# Fitting antibody loops to a Bacillales metallophosphoesterase

The site on this Bacillales metallophosphoesterase posed a mixed chemical problem. Its strands and a neighbouring helix offered aliphatic and aromatic side chains, but lysines and polar backbone groups lay among them, and burying such groups without a partner generally costs energy.

Target sequence: MITNQKISLSNIVSQGEGIIVSDMGGEKVMLSITKGKYFNLGEMGGEIWDLMKGTIEVKQIISVLESIYQVDQEECEEQVLTFLSQLYDHELIKINY

Starting antibody Fv: VH: QVQLVESGGGVVRPGRSLRLSCAASGFTFKNIADNWVRQAPGKGLEWVAYISPAGGDKYYRDSVKGRFTISRDDSKNTLYLQMNSLRTEDTAVYYCARLVLVEDPPTGDLVLKMVWGLGTTVTVSS VL: DIVMTQSPLSLSVTPGEPASISCRSSQSPSDSIVGSSLDWYLQKPGHSPQLLIYLESKRASGVPDRFSGSGSGTEYTLKISRVEAEDVGVYYCMQDYEELYTFGQGTKLEIK

Here is the predicted structure of the unmutated complex.
Amino acid sequence: MITNQKISLSNIVSQGEGIIVSDMGGEKVMLSITKGKYFNLGEMGGEIWDLMKGTIEVKQIISVLESIYQVDQEECEEQVLTFLSQLYDHELIKINY
Amino acid sequence: QVQLVESGGGVVRPGRSLRLSCAASGFTFKNIADNWVRQAPGKGLEWVAYISPAGGDKYYRDSVKGRFTISRDDSKNTLYLQMNSLRTEDTAVYYCARLVLVEDPPTGDLVLKMVWGLGTTVTVSS
Amino acid sequence: DIVMTQSPLSLSVTPGEPASISCRSSQSPSDSIVGSSLDWYLQKPGHSPQLLIYLESKRASGVPDRFSGSGSGTEYTLKISRVEAEDVGVYYCMQDYEELYTFGQGTKLEIK
Repeated sequence: MITNQKISLSNIVSQGEGIIVSDMGGEKVMLSITKGKYFNLGEMGGEIWDLMKGTIEVKQIISVLESIYQVDQEECEEQVLTFLSQLYDHELIKINY
Repeated sequence: QVQLVESGGGVVRPGRSLRLSCAASGFTFKNIADNWVRQAPGKGLEWVAYISPAGGDKYYRDSVKGRFTISRDDSKNTLYLQMNSLRTEDTAVYYCARLVLVEDPPTGDLVLKMVWGLGTTVTVSS
Repeated sequence: DIVMTQSPLSLSVTPGEPASISCRSSQSPSDSIVGSSLDWYLQKPGHSPQLLIYLESKRASGVPDRFSGSGSGTEYTLKISRVEAEDVGVYYCMQDYEELYTFGQGTKLEIK
């Protein structure tokens, strides 16, 4: 599940550059110009992505999702951190300081 | 429309070097990445090397790592493959292949498309 | 290394009849956000490869609708609903996996 987590709750994140986003069959699909690859975020991933249009703290992302959706807090936190770590590994997001 | 033309192929003995060139011309929305792909006589396609547009990322097939170097001269819009220590197993037609961003007319979506050159033949034999 | 295995390696088809080519990947993607990038190419005799199908199932511009692609995970299929003489050549699947491009062995399609 989490083996090399690079994102923490206190990190501030934002969308990376060179990314084109399209809806394909109800899912948000991303094309990274810098990686030359497609990425599929799903519907929830697409919502998290949109929150990163500006800089945002990871704990705030989680707080927003918990305020909109009835989700288990610990599970939500774990899934969001895993997802953001995946995005970071593919250079789709930035960590801001 | 992008057109790709390779040159620099030939017949050489094992252990020698060749430098392949790929000249690109024509219009595209965005060049994403450049590749070399080869095809041995009567065999299938085999990816050889990759370079990102900025040149910061380069990747090689294991069998050529350390012997081949991919590079690009942006001022000439030309892709290169330097092939050192050539082996008989390197005998193939070499294609340059450019990953470009284009608009798909039926949908209007931007898509990645690999544009291929005509190929240049490299023969390594005693 | 990722191995893409095509079946059959050779196919002889009567014009107007369907054809089906399968492609199997030795590995699945390591995380869930990597989009499937399986493509199908046709290399006609004496020509460079041309893209037929991208993203598993989407037809490239100018490709007739008798070509279709499907599959997910490690199993993919290219179908031709009615083979025509112009379809002769070698078909390749290609998958982009963790910054490596891997081609299948090719499937040679011939007309009876």

Residues are numbered sequentially along each chain, not by an antibody scheme. Every structure and binding effect here came from computational prediction and scoring of the interface, and none was measured.

## 1. Light-chain I33→Q

Light-chain I33, in CDR-L1, lay against target F39, L41, F83, Q86, L87 and H90, with a backbone hydrogen bond to N40. Glutamine reduced predicted binding. The mutant could not be placed reliably, but a polar amide probably suited this largely hydrophobic pocket poorly.

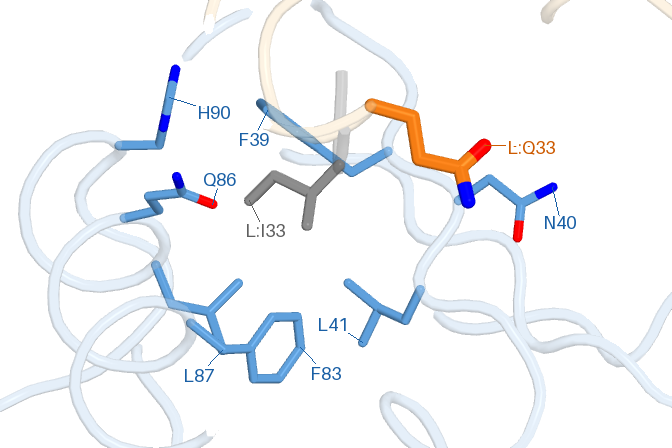
Light-chain I33→Q near target F39, L41, F83 and H90, with the old side chain gray, the new one orange and target residues blue. Dashes in these pictures mark polar contacts in a single prediction; only those that persist from model to model count as bonds in the text.

## 2. Light-chain D96→R

Light-chain D96, in CDR-L3, formed a salt bridge with target K37. The arginine mutant was inferior to the starting design by the score. Its pose was uncertain, though repulsion between arginine and lysine was a plausible cause.

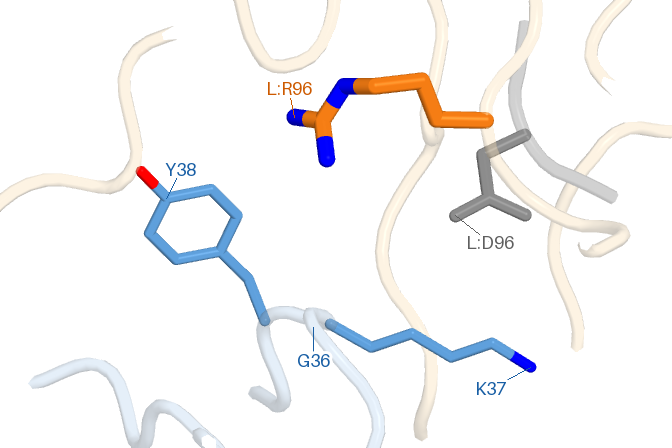
Light-chain D96→R with target G36, K37 and Y38.

## 3. Light-chain G35→M

Light-chain G35, in CDR-L1, met the target only through a backbone-to-backbone hydrogen bond with Y38. Methionine improved predicted binding and was carried forward. It preserved that bond and added packing against target V29, Y38, F39 and N40, although light-chain D31 lost its contact with target Q86. The side chain probably covered surface that glycine had left bare.

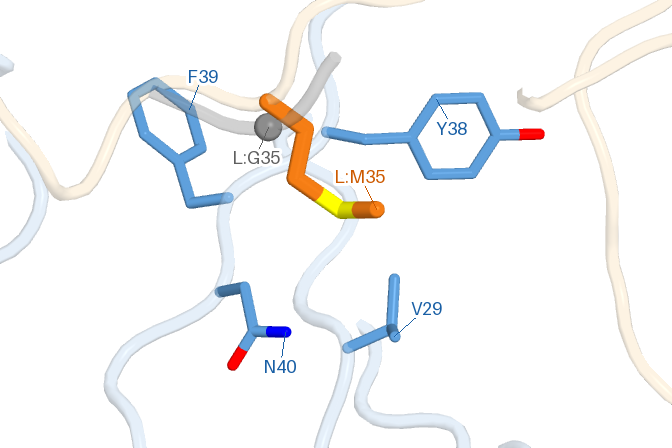
Light-chain G35→M with target V29, Y38, F39 and N40.

## 4. Light-chain D31→T/E98→A

Light-chain D31, in CDR-L1, hydrogen-bonded to target H90, while light-chain E98, in CDR-L3, only grazed target K37. Predicted binding was essentially unchanged, and neither replacement was kept. Neither new residue held a lasting contact, and heavy-chain P53 lost its packing against target T34, suggesting that these interactions contributed little.

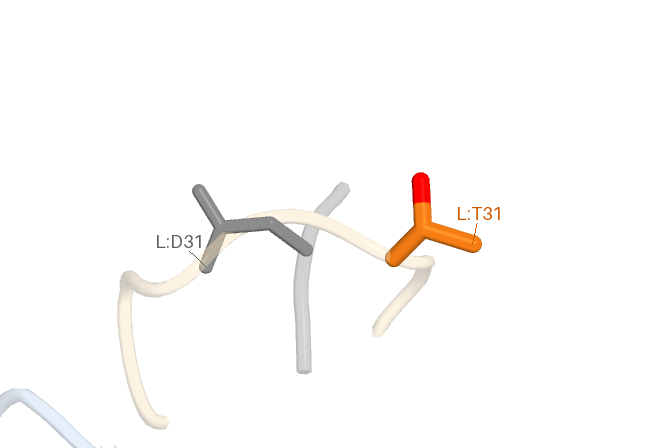
Light-chain D31→T, with the earlier binder overlaid on the new pose and no target residue near enough to draw.

## 5. Heavy-chain L110→F

Heavy-chain L110, in CDR-H3, rested on target I20. Phenylalanine left the design about level by the score, so leucine stayed. The ring also reached only I20, and its extra bulk apparently found nothing useful to cover.

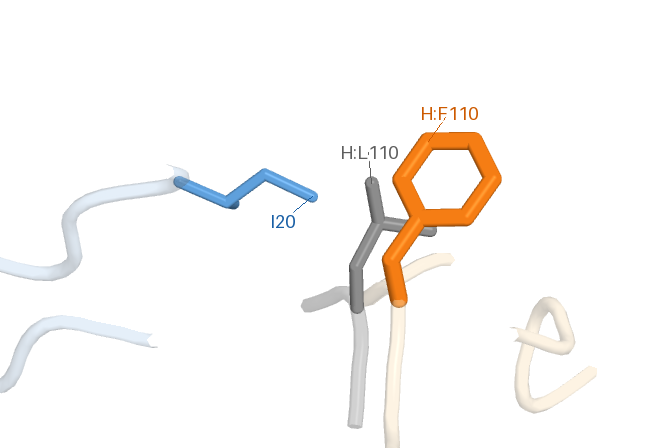
Heavy-chain L110→F with target I20.

## 6. Heavy-chain I32→L/light-chain D31→S

Heavy-chain I32, in CDR-H1, touched target I33, and light-chain D31 hydrogen-bonded to target H90. The pair brought no clear predicted gain or loss and was set aside. Leucine only brushed target I33, and serine had no steady partner, so both original contacts seemed dispensable.

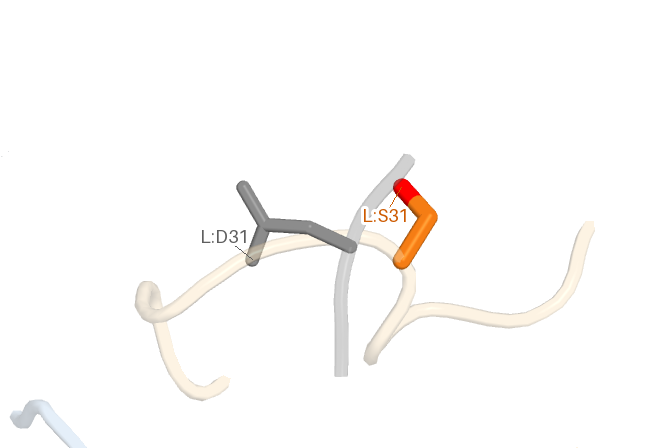
Light-chain D31→S, with the earlier binder superimposed on the new pose and no target residue within drawing range.

## 7. Heavy-chain L110→P/light-chain M35→I

Heavy-chain L110 contacted target I20, while light-chain M35 covered target V29, Y38, F39 and N40. This mutant was superior by the score and became the best design so far. Both new residues kept their predecessors' partners. Elsewhere, light-chain D31 gained a hydrogen bond to target Q86, and heavy-chain P53 left target T34. These contacts did not clearly explain the gain. Proline may have stiffened CDR-H3, but this mutant could not separate the two replacements.

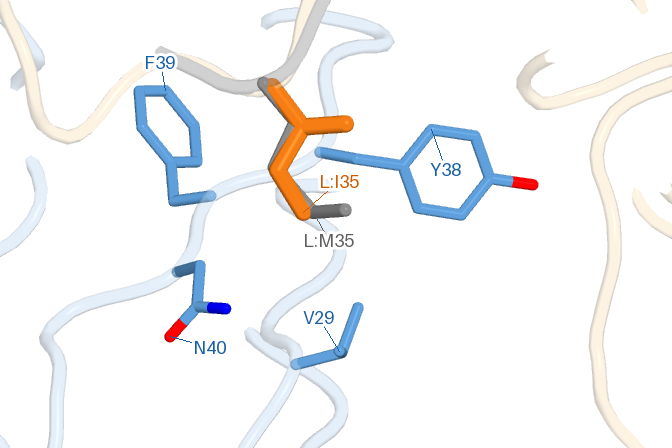
Light-chain M35→I with target V29, Y38, F39 and N40.

## 8. Heavy-chain L112→F/light-chain V34→L

Heavy-chain L112, in CDR-H3, sat against target L31, G36 and Y38, with a backbone hydrogen bond to Y38. Light-chain V34, in CDR-L1, touched target F39. Together the replacements gave a predicted gain, and both were kept.

Each larger side chain retained the old contacts and also reached target K37. Heavy-chain P110 shifted from target I20 to L31, and light-chain S32 took over from D31 in bonding to target Q86. Fuller packing around the target's K37–F39 strand probably helped, though neither replacement could be credited alone.

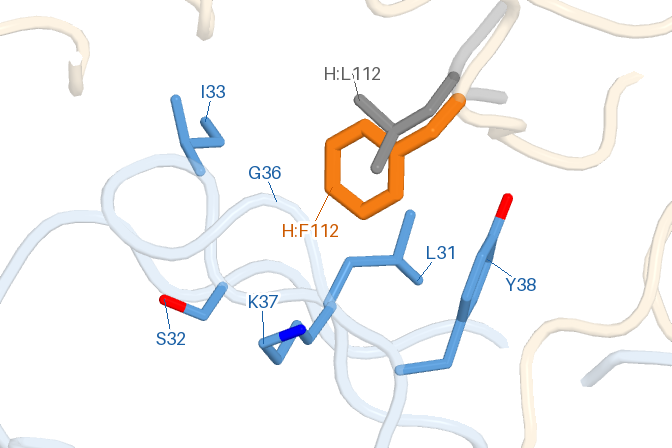
Heavy-chain L112→F with target L31, G36, K37 and Y38.

## 9. Light-chain I33→A/D96→Y

Light-chain I33 occupied the pocket around target F39, L41 and F83, and light-chain D96 paired with target K37. Predicted binding was sharply reduced. Alanine held no steady contact, even the backbone bond to target N40, and tyrosine leaned on K37 without a salt bridge. Light-chain S32 also lost its bond to target Q86. The emptied pocket, the missing charge or both could have been responsible.

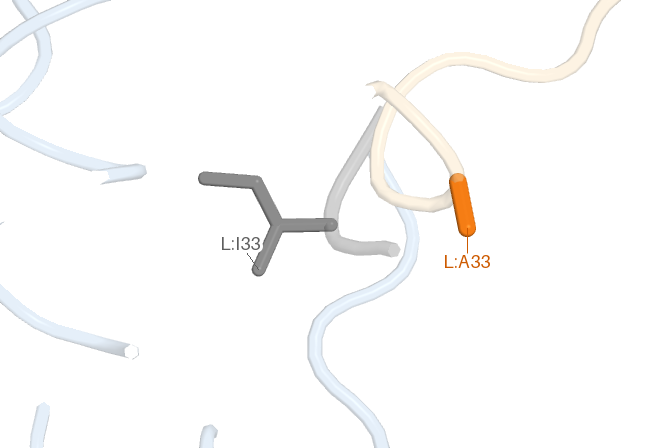
Light-chain I33→A, with the earlier binder overlaid on the new pose and no target residue close enough to show.

## 10. Heavy-chain V111→I

Heavy-chain V111, in CDR-H3, skimmed target L31 and Y38. With isoleucine, predicted binding was about unchanged, and valine remained. The longer side chain added only a glancing contact with target M24, probably too little burial to matter.

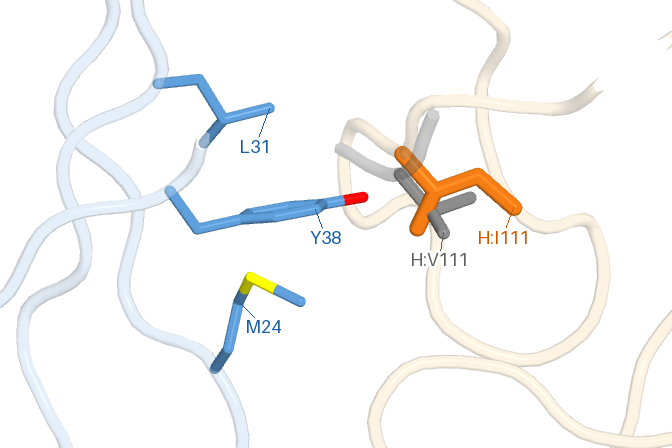
Heavy-chain V111→I with target M24, L31 and Y38.

## 11. Heavy-chain D109→N

Heavy-chain D109, in CDR-H3, lay against target M24. The asparagine mutant roughly tied with the best design so far by the score and was not adopted. It kept that contact and added hydrogen bonds to target S22 and the backbone of D23. Such bonds may merely have replaced ones made with water.

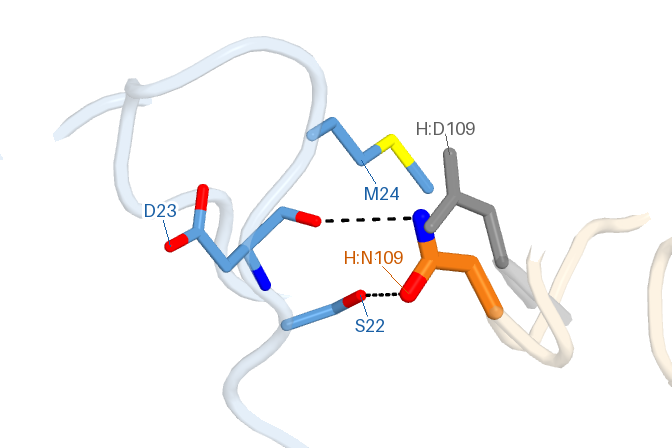
Heavy-chain D109→N with target S22, D23 and M24.

## 12. Heavy-chain F112→V/light-chain D31→Y

Heavy-chain F112 covered target L31, G36, K37 and Y38, while light-chain D31 touched and hydrogen-bonded to target H90. A large predicted loss followed, with no trustworthy pose to inspect. Valine may have been too short for its patch, or tyrosine too bulky beside the helix.

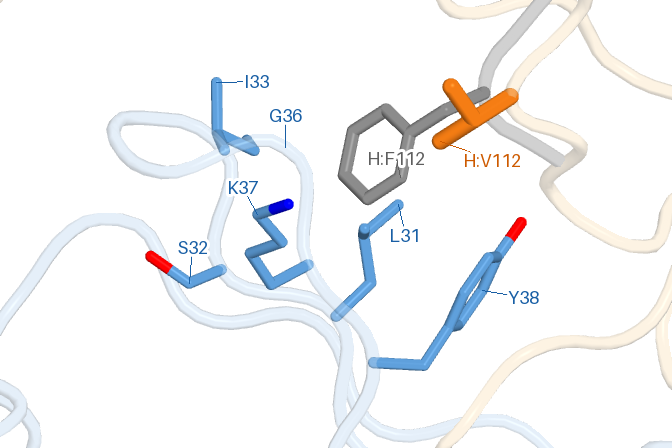
Heavy-chain F112→V with target L31, G36, K37 and Y38.

## 13. Light-chain I33→V

Light-chain I33 contacted target F39, L41, F83, Q86 and H90. Shortening it to valine left predicted binding roughly unchanged, and isoleucine stayed. Valine retained only the packing against target L41 and F83 and the backbone bond to N40, suggesting that these were the pocket's most important interactions.

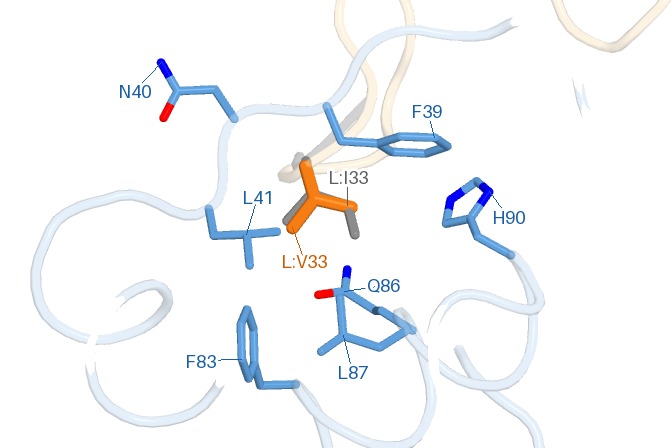
Light-chain I33→V with target F39, N40, L41, F83 and H90.

## 14. Heavy-chain F112→D

The ring of heavy-chain F112 spanned target L31, G36, K37 and Y38. Aspartate was far inferior by the score. It kept the backbone bond and packing with Y38 and even added a hydrogen bond there, but lost the other partners. Heavy-chain P110 also slid from target L31 to I20. The new bond evidently could not repay the lost nonpolar packing and the likely cost of burying a charge.

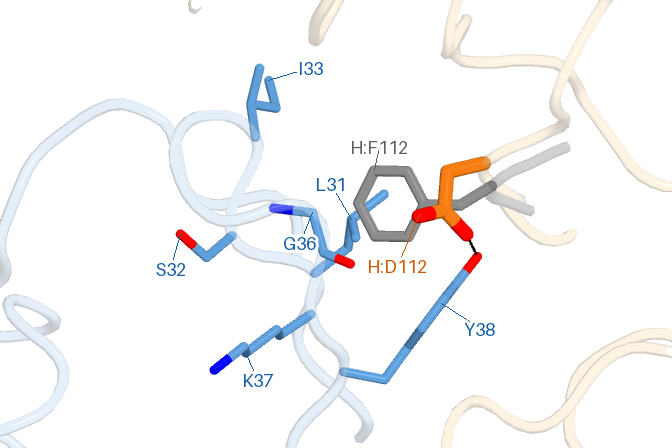
Heavy-chain F112→D with target L31, G36, K37 and Y38.

## 15. Light-chain I35→M

Light-chain I35 lay across target V29, Y38, F39 and N40. Restoring methionine improved predicted binding, and the replacement was kept. Its own partners were the same, but heavy-chain P110 regained target I20 and light-chain I33 reached target L87. The flexible, unbranched side chain may have let the loops settle better. This also hinted that proline had driven the gain in mutant 7, although the surrounding residues had since changed.

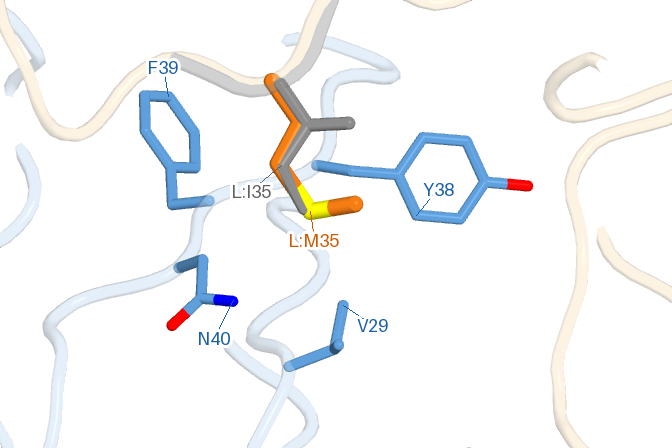
Light-chain I35→M with target V29, Y38, F39 and N40.

## 16. Heavy-chain L99→Y/light-chain L34→Y

Heavy-chain L99, in CDR-H3, just reached target G36, and light-chain L34 nestled against target K37, F39 and H90. The two tyrosines greatly reduced predicted binding and were discarded. Heavy-chain Y99 pressed more fully on G36, and light-chain Y34 kept leucine's partners. Heavy-chain P110 traded target I20 for M24, and light-chain D31 lost its packing against H90. The contacts did not account for so large a loss, though crowding by either ring was possible.

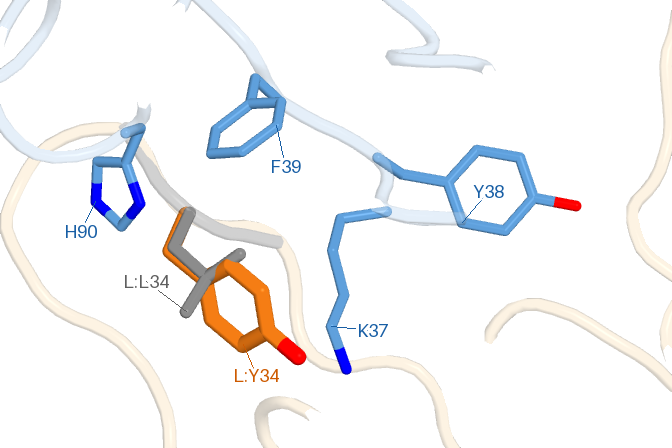
Light-chain L34→Y with target K37, Y38, F39 and H90.

## The resulting design and what the target wants

Mutant 15 was the best overall. It carried heavy-chain L110→P/L112→F and light-chain V34→L/G35→M, had a confidently modelled interface, and was far superior to the start by the score.

Final sequence: VH: QVQLVESGGGVVRPGRSLRLSCAASGFTFKNIADNWVRQAPGKGLEWVAYISPAGGDKYYRDSVKGRFTISRDDSKNTLYLQMNSLRTEDTAVYYCARLVLVEDPPTGDPVFKMVWGLGTTVTVSS VL: DIVMTQSPLSLSVTPGEPASISCRSSQSPSDSILMSSLDWYLQKPGHSPQLLIYLESKRASGVPDRFSGSGSGTEYTLKISRVEAEDVGVYYCMQDYEELYTFGQGTKLEIK

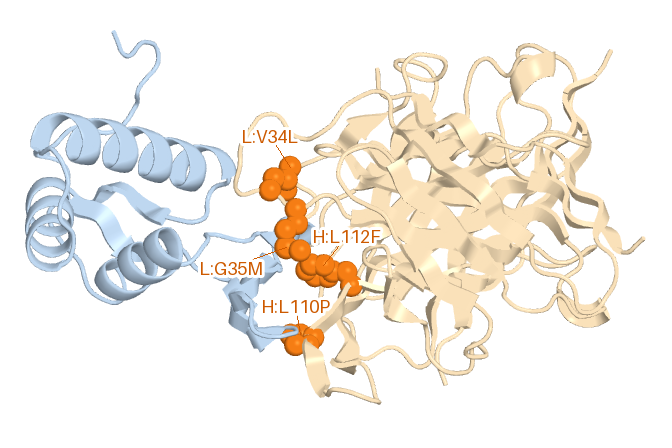
The final complex, with the target pale blue, the binder pale orange and side chains that differ from the start as orange spheres.

The predictions favored hydrophobic packing around the target's K37–F39 strand, alongside backbone hydrogen bonds to target Y38 and N40. Light-chain position 33 suited isoleucine or valine against target L41 and F83. Light-chain position 35 did best with methionine reaching toward target V29. Heavy-chain position 112 favored a large nonpolar side chain over target L31 and G36, with phenylalanine doing best in combination with light-chain L34. Heavy-chain P110 probably helped, and the results supported keeping light-chain D96 as an acid opposite target K37.

The predictions disfavored glutamine at light-chain 33, a positive charge at light-chain 96 and an acid at heavy-chain 112. Pairs that shrank light-chain 33 to alanine or heavy-chain 112 to valine also fared badly, as did tyrosines placed together at heavy-chain 99 and light-chain 34. Gaining or losing hydrogen bonds at heavy-chain 109 or light-chain 31 made little predicted difference.